Scientist: The target is a polymerase nucleotidyl transferase domain-containing protein from unclassified Candidatus Saccharibacteria.

Target sequence: MEHGYYHVHEWTPALKQTGDELVAKIQGVAPELEVLFMGAAALGLPGKNDIDLDILCSTDDIKHYTSILESVLGTPHSLSDEMAVWSYVQDGVEIDCILSDPARPDSHVPKQKKVFEKLKTNPELREQYRKLKYECDGLPYEQYEAQKKAFLQEVEAL

Starting minibinder: QFDFEAIGKLGLDAEERAEHERLMREYRRIKALGPGAESDRELREIEAQLLAFKFRVDIYLVI

Here is the predicted structure of the unmutated complex.
């Protein structure tokens, strides 16, 4: 749903709480799984008013944990041998959860974790990202995404 | 559900753009077959490939 224009939403504690509660529910049924709450909501930054989670397991366990996670997340919107994806709206908040194996060569997770940790531990980078998001408010989505990608690539290289 | 055309707006390099175009041609071919047991199975398979592709090319999506 990323066509059209980027519209920035203020961060709220309630948004962060929604993500934290979902993590707790997932770990309540699968306590051995690492769950990564990443993105603007987790960092205290404005954004698209959404929650994005990575739920990590081995490739061999994808079907097992998909079945377990249905009690919390419902039927996955996409399921393969290598990944399950849930995408839904809860109380006006878009929620995306990706169950995947971070050890796979094609995994998105290792670079995401690295960039996220740099933002989490560096207030100046977070403020630069906050400024970028507000400056992009109202731009065509493609232009926002290009600026976001360029900024985060620079963060990754630090 | 998912807007697979929008993947083309993610600032893809030439190799990534070529792969996205290949996947979209297959997706459209399967959609044009209409409903059926085999075409429904093929559709699920190509949609999963498109989602996996999206997450591989947009590794900053969740940040």
């Amino acid at each position: 749903m990323e066509h059209g224009y980027y519209h920035v939403h203020e961060w709220t504690p309630a948004l962060k709480q929604t993500g934290d509660e979902l993590v707790a529910k997932i770990q309540g049924v699968a306590p051995e799984l690492e769950v990564l709450f990443m993105g603007a909501a987790a960092l205290g930054l404005p954004g698209k008013n959404d929650i994005d989670l990575d739920i990590l397991c081995s490739t061999d366990d994808i079907k097992h944990y998909t079945s377990i996670l249905e009690s919390v997340l419902g039927t996955p919107h996409s399921l393969s041998d290598e990944m399950a994806v849930w995408s839904y709206v809860q109380d006006g908040v878009e929620i995306d959860c990706i169950l995947s194996d971070p050890a796979r060569p094609d995994s998105h997770v290792p670079k995401q974790k690295k960039v996220f940790e740099k933002l989490k531990t560096n207030p100046e980078l977070r403020e630069q990202y906050r400024k970028l998001k507000y400056e992009c408010d109202g731009l065509p989505y493609e232009q926002y995404e290009a600026q976001k990608k360029a900024f985060l690539q620079e963060v990754e290289a630090l | 559900q998912f807007d697979f055309e929008a993947i083309g707006k993610l600032g893809l390099d030439a190799e990534e753009r070529a792969e996205h175009e290949r996947l979209m041609r297959e997706y459209r071919r399967i959609k044009a077959l209409g409903p059926g047991a085999e075409s429904d199975r093929e559709l699920r398979e190509i949609e999963a490939q498109l989602l996996a592709f999206k997450f591989r090319v947009d590794i900053y999506l969740v940040i």

Colleague: All structures and binding changes here are computed predictions, not laboratory measurements.

Scientist: What does editing the binder to K9Y/F55N do to binding?

Colleague: It impairs predicted binding. Binder K9, in helix 1, rests against target E142, and F55, in helix 3, against target M83 and I98. The variant has no reliable pose, so its contacts are unknown.

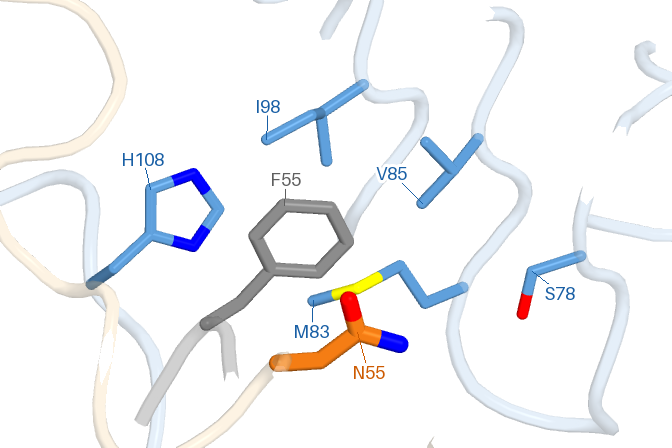
F55N near target M83, V85 and I98, with the old side chain gray, the new orange and target residues blue. Here and below, any dashes link polar atoms that lie close in one sampled model; the description keeps to bonds found in a majority of the models.

Scientist: Is K9Q/I63V bad news for binding?

Colleague: Neither good nor bad, as modelled. Q9 still touches target E142. At the tip of the binder's tail loop, the smaller valine gives up packing against target Q112 and V115 but keeps L152 and a backbone hydrogen bond to Y129.

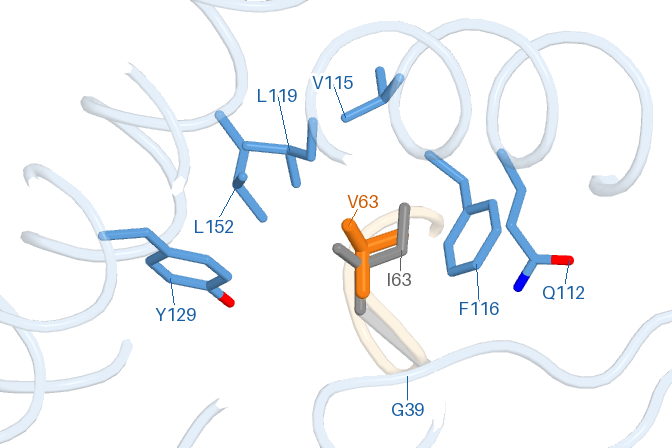
I63V near target Q112, V115, Y129 and L152.

Scientist: Is V62T, also in the tail, a gain or a loss?

Colleague: Seemingly a wash, by prediction. Valine touches target M38, D52 and Q112 and bonds backbone to backbone with G39. Threonine, similar in shape but polar, keeps only D52, at no evident cost.

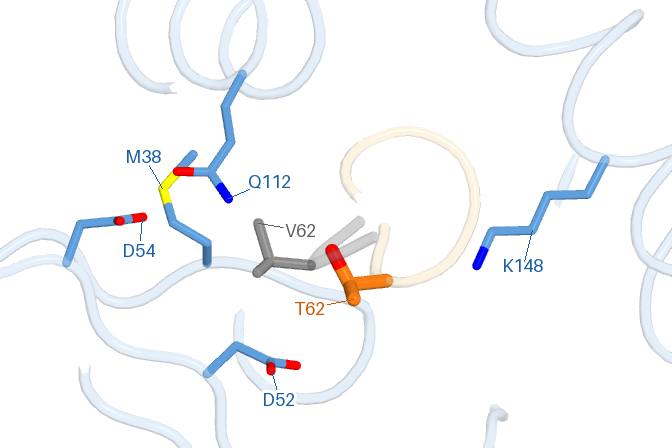
V62T near target M38, D52 and Q112.

Scientist: Would D3Y/F55N bind less well than the running best?

Colleague: Yes, it is expected to, and again no pose is trustworthy. Binder D3, in the opening loop, only grazes target H3. Both poorer variants share F55N, which suggests that a small polar group suits the greasy target patch at M83 and I98 badly, though it is never tested alone.

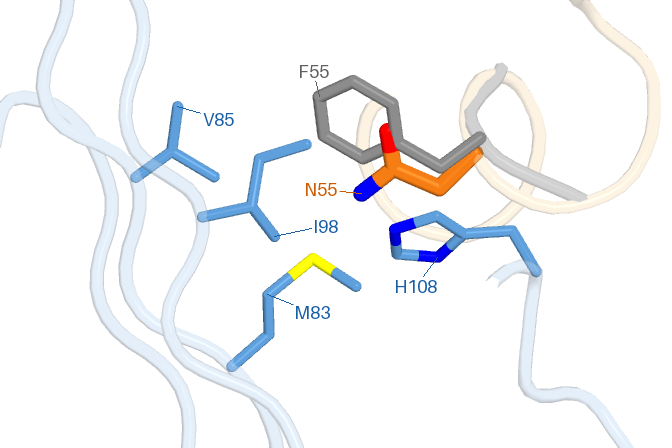
F55N near target M83, V85 and I98, with the variant laid onto the earlier design's pose.

Scientist: Does G11R/F55Y make the association less stable?

Colleague: No, predicted stability is about the same. Binder loop residue G11 has a backbone hydrogen bond to target K149, whereas arginine finds no lasting contact. Y55 keeps target I98 and trades M83 for H108, so the retained ring may be enough.

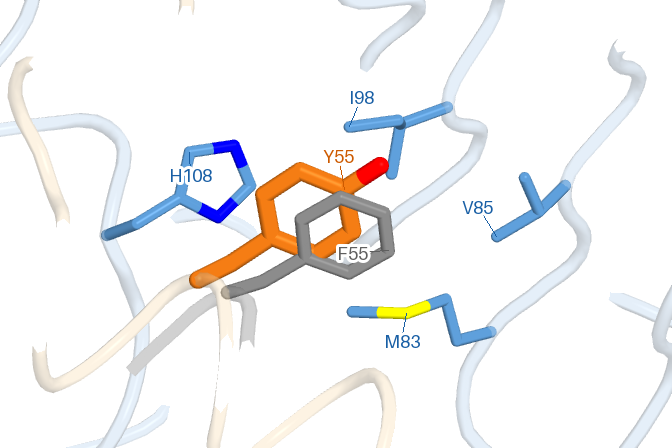
F55Y near target M83, I98 and H108.

Scientist: D58N/V62A, both in the tail, and binding?

Colleague: The pair greatly improves predicted binding and becomes the running best. Binder D58 puts a negative charge near target E145, while neutral asparagine just brushes E145 and K149. A62 sheds target M38 and Q112 but keeps D52 and the backbone bond to G39. Relief of charge repulsion is plausible, but neither edit is isolated.

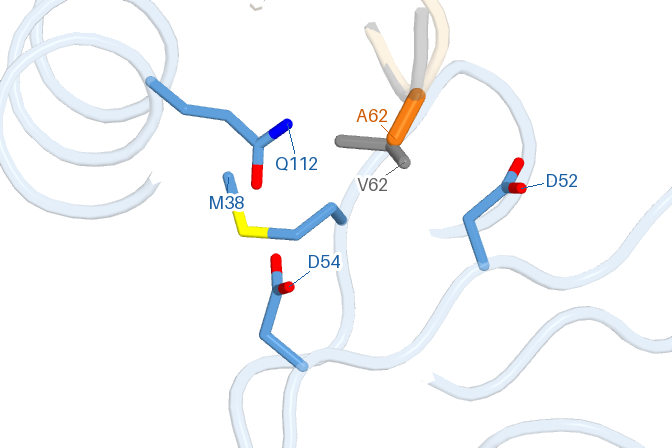
V62A near target M38, D52 and Q112.

Scientist: Is I59P/L61A bad news?

Colleague: No, the prediction is good news, and both tail edits carry forward. P59 keeps isoleucine's packing against target H108 and K111 and its backbone bond to Q112. Position 61 bonds to target K148 through its backbone either way. Binder Y60 gains packing against target V115 and E156, and binder V57 a backbone bond to target K149. Proline may stiffen the tail in a useful shape.

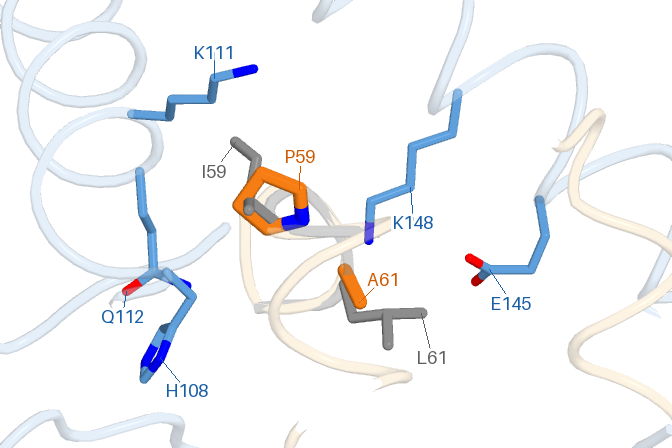
I59P/L61A near target H108, K111, Q112 and K148.

Scientist: Is E47R, in helix 3, a gain or a loss?

Colleague: A predicted gain, and it joins the running best. Glutamate has no steady partner, whereas arginine lies against target H77 and hydrogen-bonds to its backbone. Binder R44 also gains a backbone bond with target L79. The long hydrogen-bond donor probably helps fasten the helix to this strand.

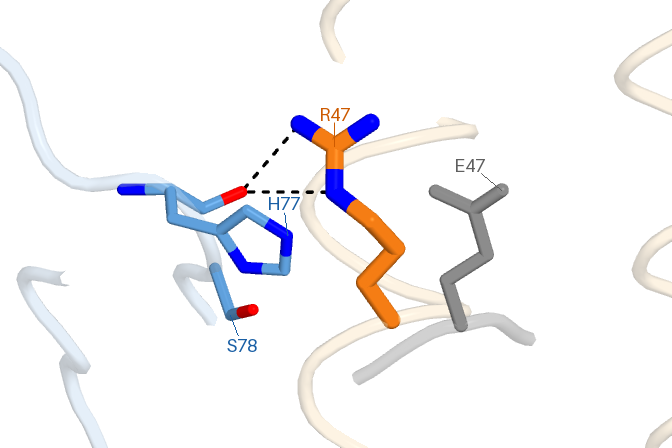
E47R near target H77 and S78.

Scientist: Would E45N/L51I/K54L/A62T bind less well?

Colleague: No, it is predicted to bind better, and all four carry forward. In helix 3, position 45 swaps contact with target S80 for a hydrogen bond to L79's backbone, I51 adds target M83 to V85, and 54 still has no steady contact. In the tail, T62 loses the bond to target G39 but gains one to Q112. The credit can't be divided, and threonine at 62 made no difference earlier.

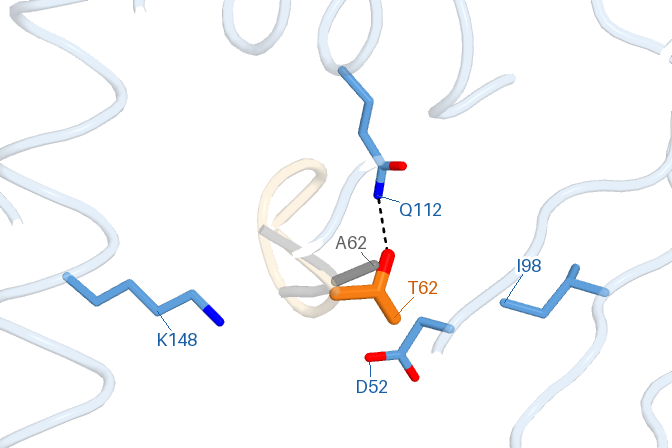
A62T near target D52 and Q112.

Scientist: Does A6I/K9Q/F55L/I63L destabilize the association?

Colleague: No, modelled stability hardly moves, so the running best stays. In helix 1, I6 reaches target Y141 and E145, which alanine does not, and Q9 keeps E142. L55 retains target H108 but loses I98, while L63 adds target M38 and F116. Gains and losses may cancel.

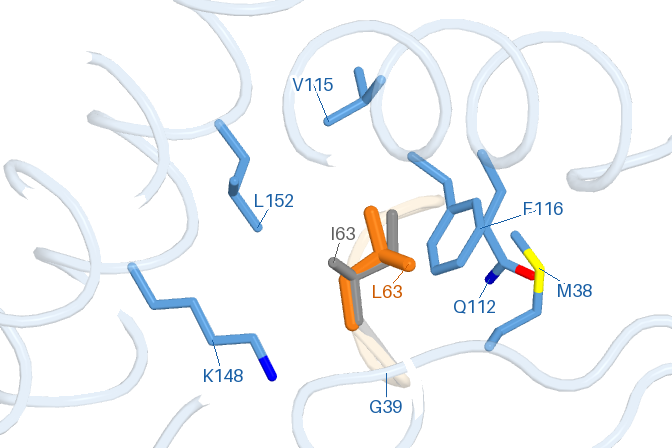
I63L near target M38, Q112, V115 and F116.

Scientist: And N58Y/I63L?

Colleague: No real effect on predicted binding. Where N58 touches only target K149, tyrosine adds K148 and a hydrogen bond to E145. L63 again reaches target M38 and F116 but leaves L152, and binder V57 loses its bond to target K149. The new contacts bring no net benefit.

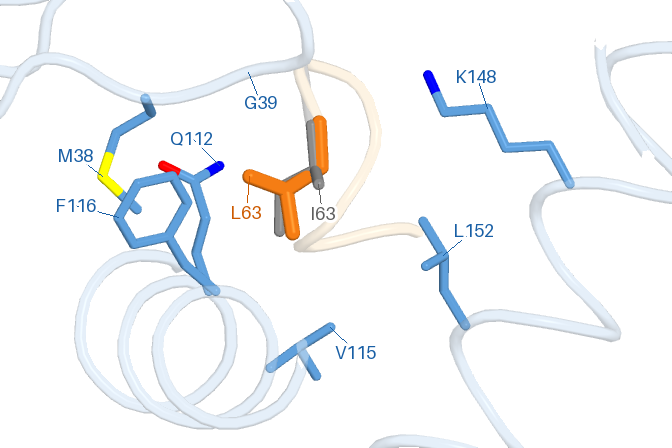
I63L near target M38, F116 and L152.

Scientist: Is A61W bad news?

Colleague: Neither good nor bad, in the prediction. Tryptophan keeps the backbone bond to target K148 and adds packing against Y141 and E145. Side-chain size seems to matter little here.

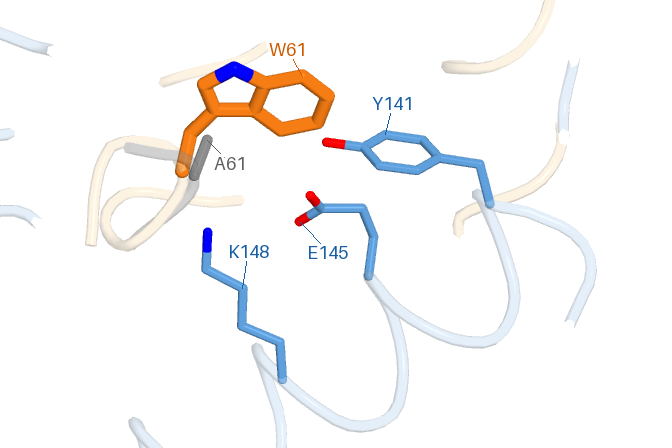
A61W near target Y141, E145 and K148.

Scientist: Is N58K/Y60H a gain or a loss?

Colleague: A predicted loss, so it is dropped. K58 trades target K149 for a salt bridge with E145. Binder Y60 spans target V115, K149, L152, Q153 and E156, hydrogen-bonding to the last. Histidine keeps that bond and adds K111 but loses K149 and Q153. The smaller ring may cover this helical surface less well, though lysine could share the blame.

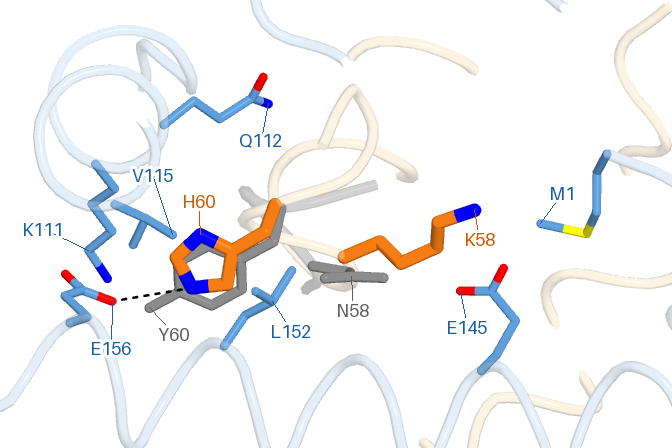
Y60H/N58K near target V115, E145, L152 and E156.

Scientist: Would F2K/A48S/I51V/I63E bind less well?

Colleague: Yes, by prediction. In the opening loop, position 2 exchanges packing against target V85 and D96 for a salt bridge to D96. In helix 3, S48 loses target S80, while V51 keeps M83 and V85. E63 loses target Q112, V115 and the Y129 bond. Charge in these partly greasy sites may be costly, but four edits obscure the cause.

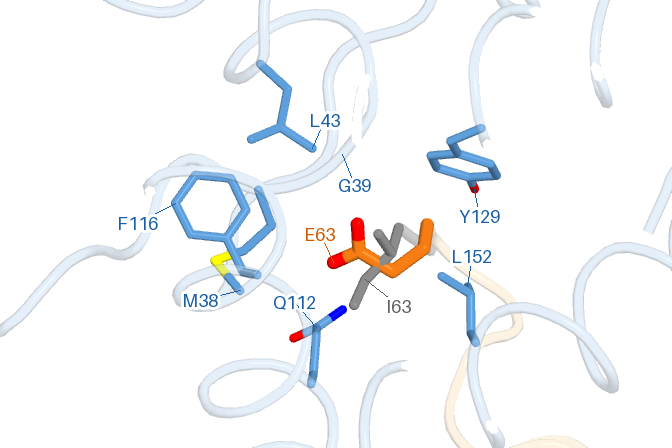
I63E near target Q112, Y129 and L152.

Scientist: Does Q1H/N45L/A48H/Y60N make the association less stable?

Colleague: Yes, predicted stability falls. At position 1, histidine replaces glutamine's bonds to the target's Y88 and I95 backbones with bonds to S87 and D96. L45 cannot make asparagine's side-chain bond to target L79, and H48 leaves target S78 and L79 for M83 and a bond to S80. N60 keeps only target V115 and L152. Losing tyrosine again accompanies a setback, which hints that its reach matters.

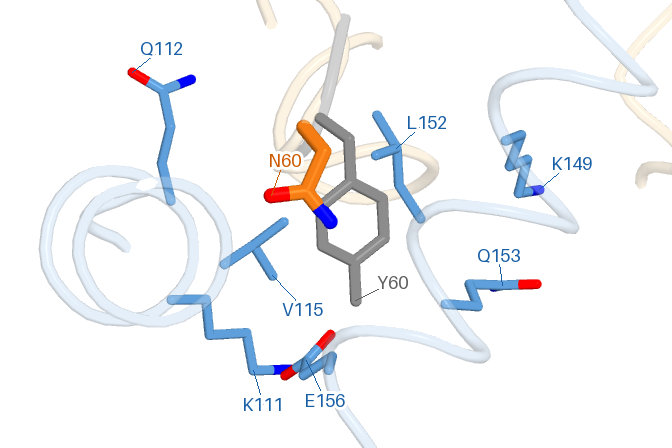
Y60N near target V115, K149, L152, Q153 and E156.

Scientist: What about F2L/I63P?

Colleague: Predicted binding is essentially unchanged. L2 leaves target V85 and D96 and only skims M1 and H77. P63 abandons isoleucine's contacts for target I98. The contacts don't explain why this costs so little.

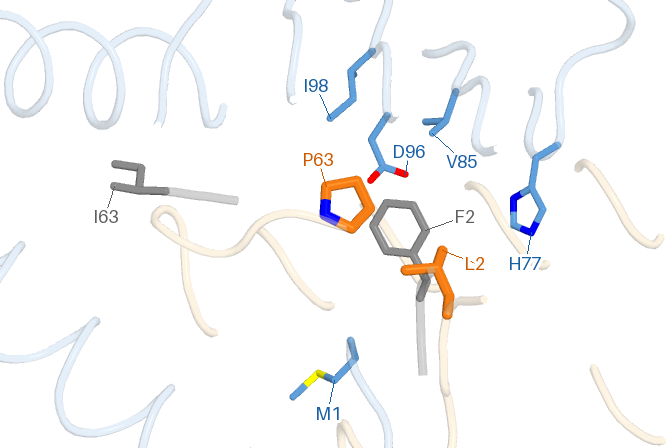
I63P/F2L near target H77, V85, D96 and I98, with the old binder laid onto the new pose.

Scientist: Is A61L/I63S bad news?

Colleague: Neither good nor bad, as computed, so the running best stays. L61 keeps the backbone bond to target K148. S63 loses isoleucine's packing but retains backbone bonds to target Y129 and K148, suggesting that a greasy side chain is optional there.

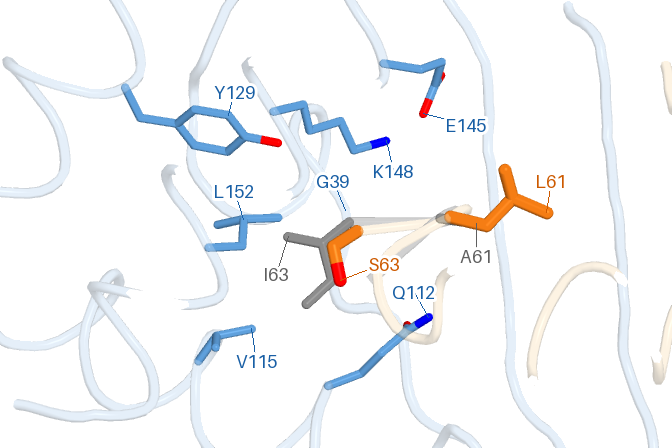
I63S/A61L near target Y129, K148 and L152.

Scientist: Which design is best overall?

Colleague: The one from round nine, predicted to bind far better than the start, with a confidently modelled interface. Its net edits are E45N/E47R/L51I/K54L/D58N/I59P/L61A/V62T.

Final sequence: QFDFEAIGKLGLDAEERAEHERLMREYRRIKALGPGAESDRELRNIRAQLIAFLFRVNPYATI

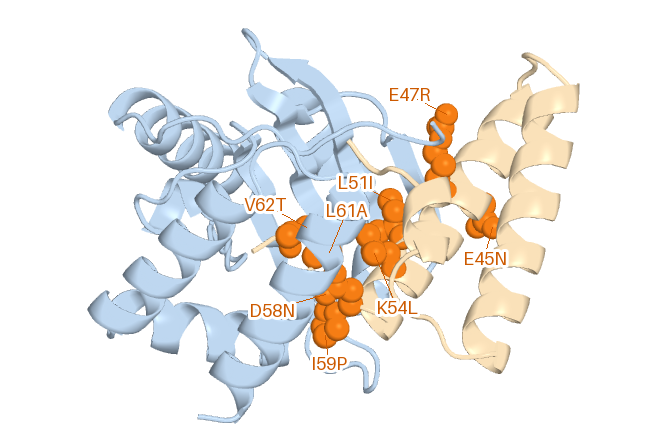
The final complex, with the target pale blue, the binder pale orange and side chains that differ from the start as orange spheres.

Scientist: What does this target want from a binder?

Colleague: The predictions favor two grips. Binder helix 3 lies along the target strand from H77 to S80, with arginine at 47 and asparagine at 45 bonding to its backbone. Nonpolar I51 covers target M83 and V85, and position 55, near target I98 and H108, accepts phenylalanine, tyrosine or leucine.

The binder's tail supplies the other grip, with an uncharged residue at 58, proline at 59 and tyrosine at 60 across the target helix bearing K149, L152 and E156. Positions 61 and 63 bond through their backbones and tolerate varied side chains, while 62 accommodates alanine or threonine.

The predictions argue against asparagine at 55, an acid facing target E145, smaller residues at 60 and, more tentatively, charges at 2 and 63. Only E47R shows its benefit alone, so the other preferences are inferred from combined edits.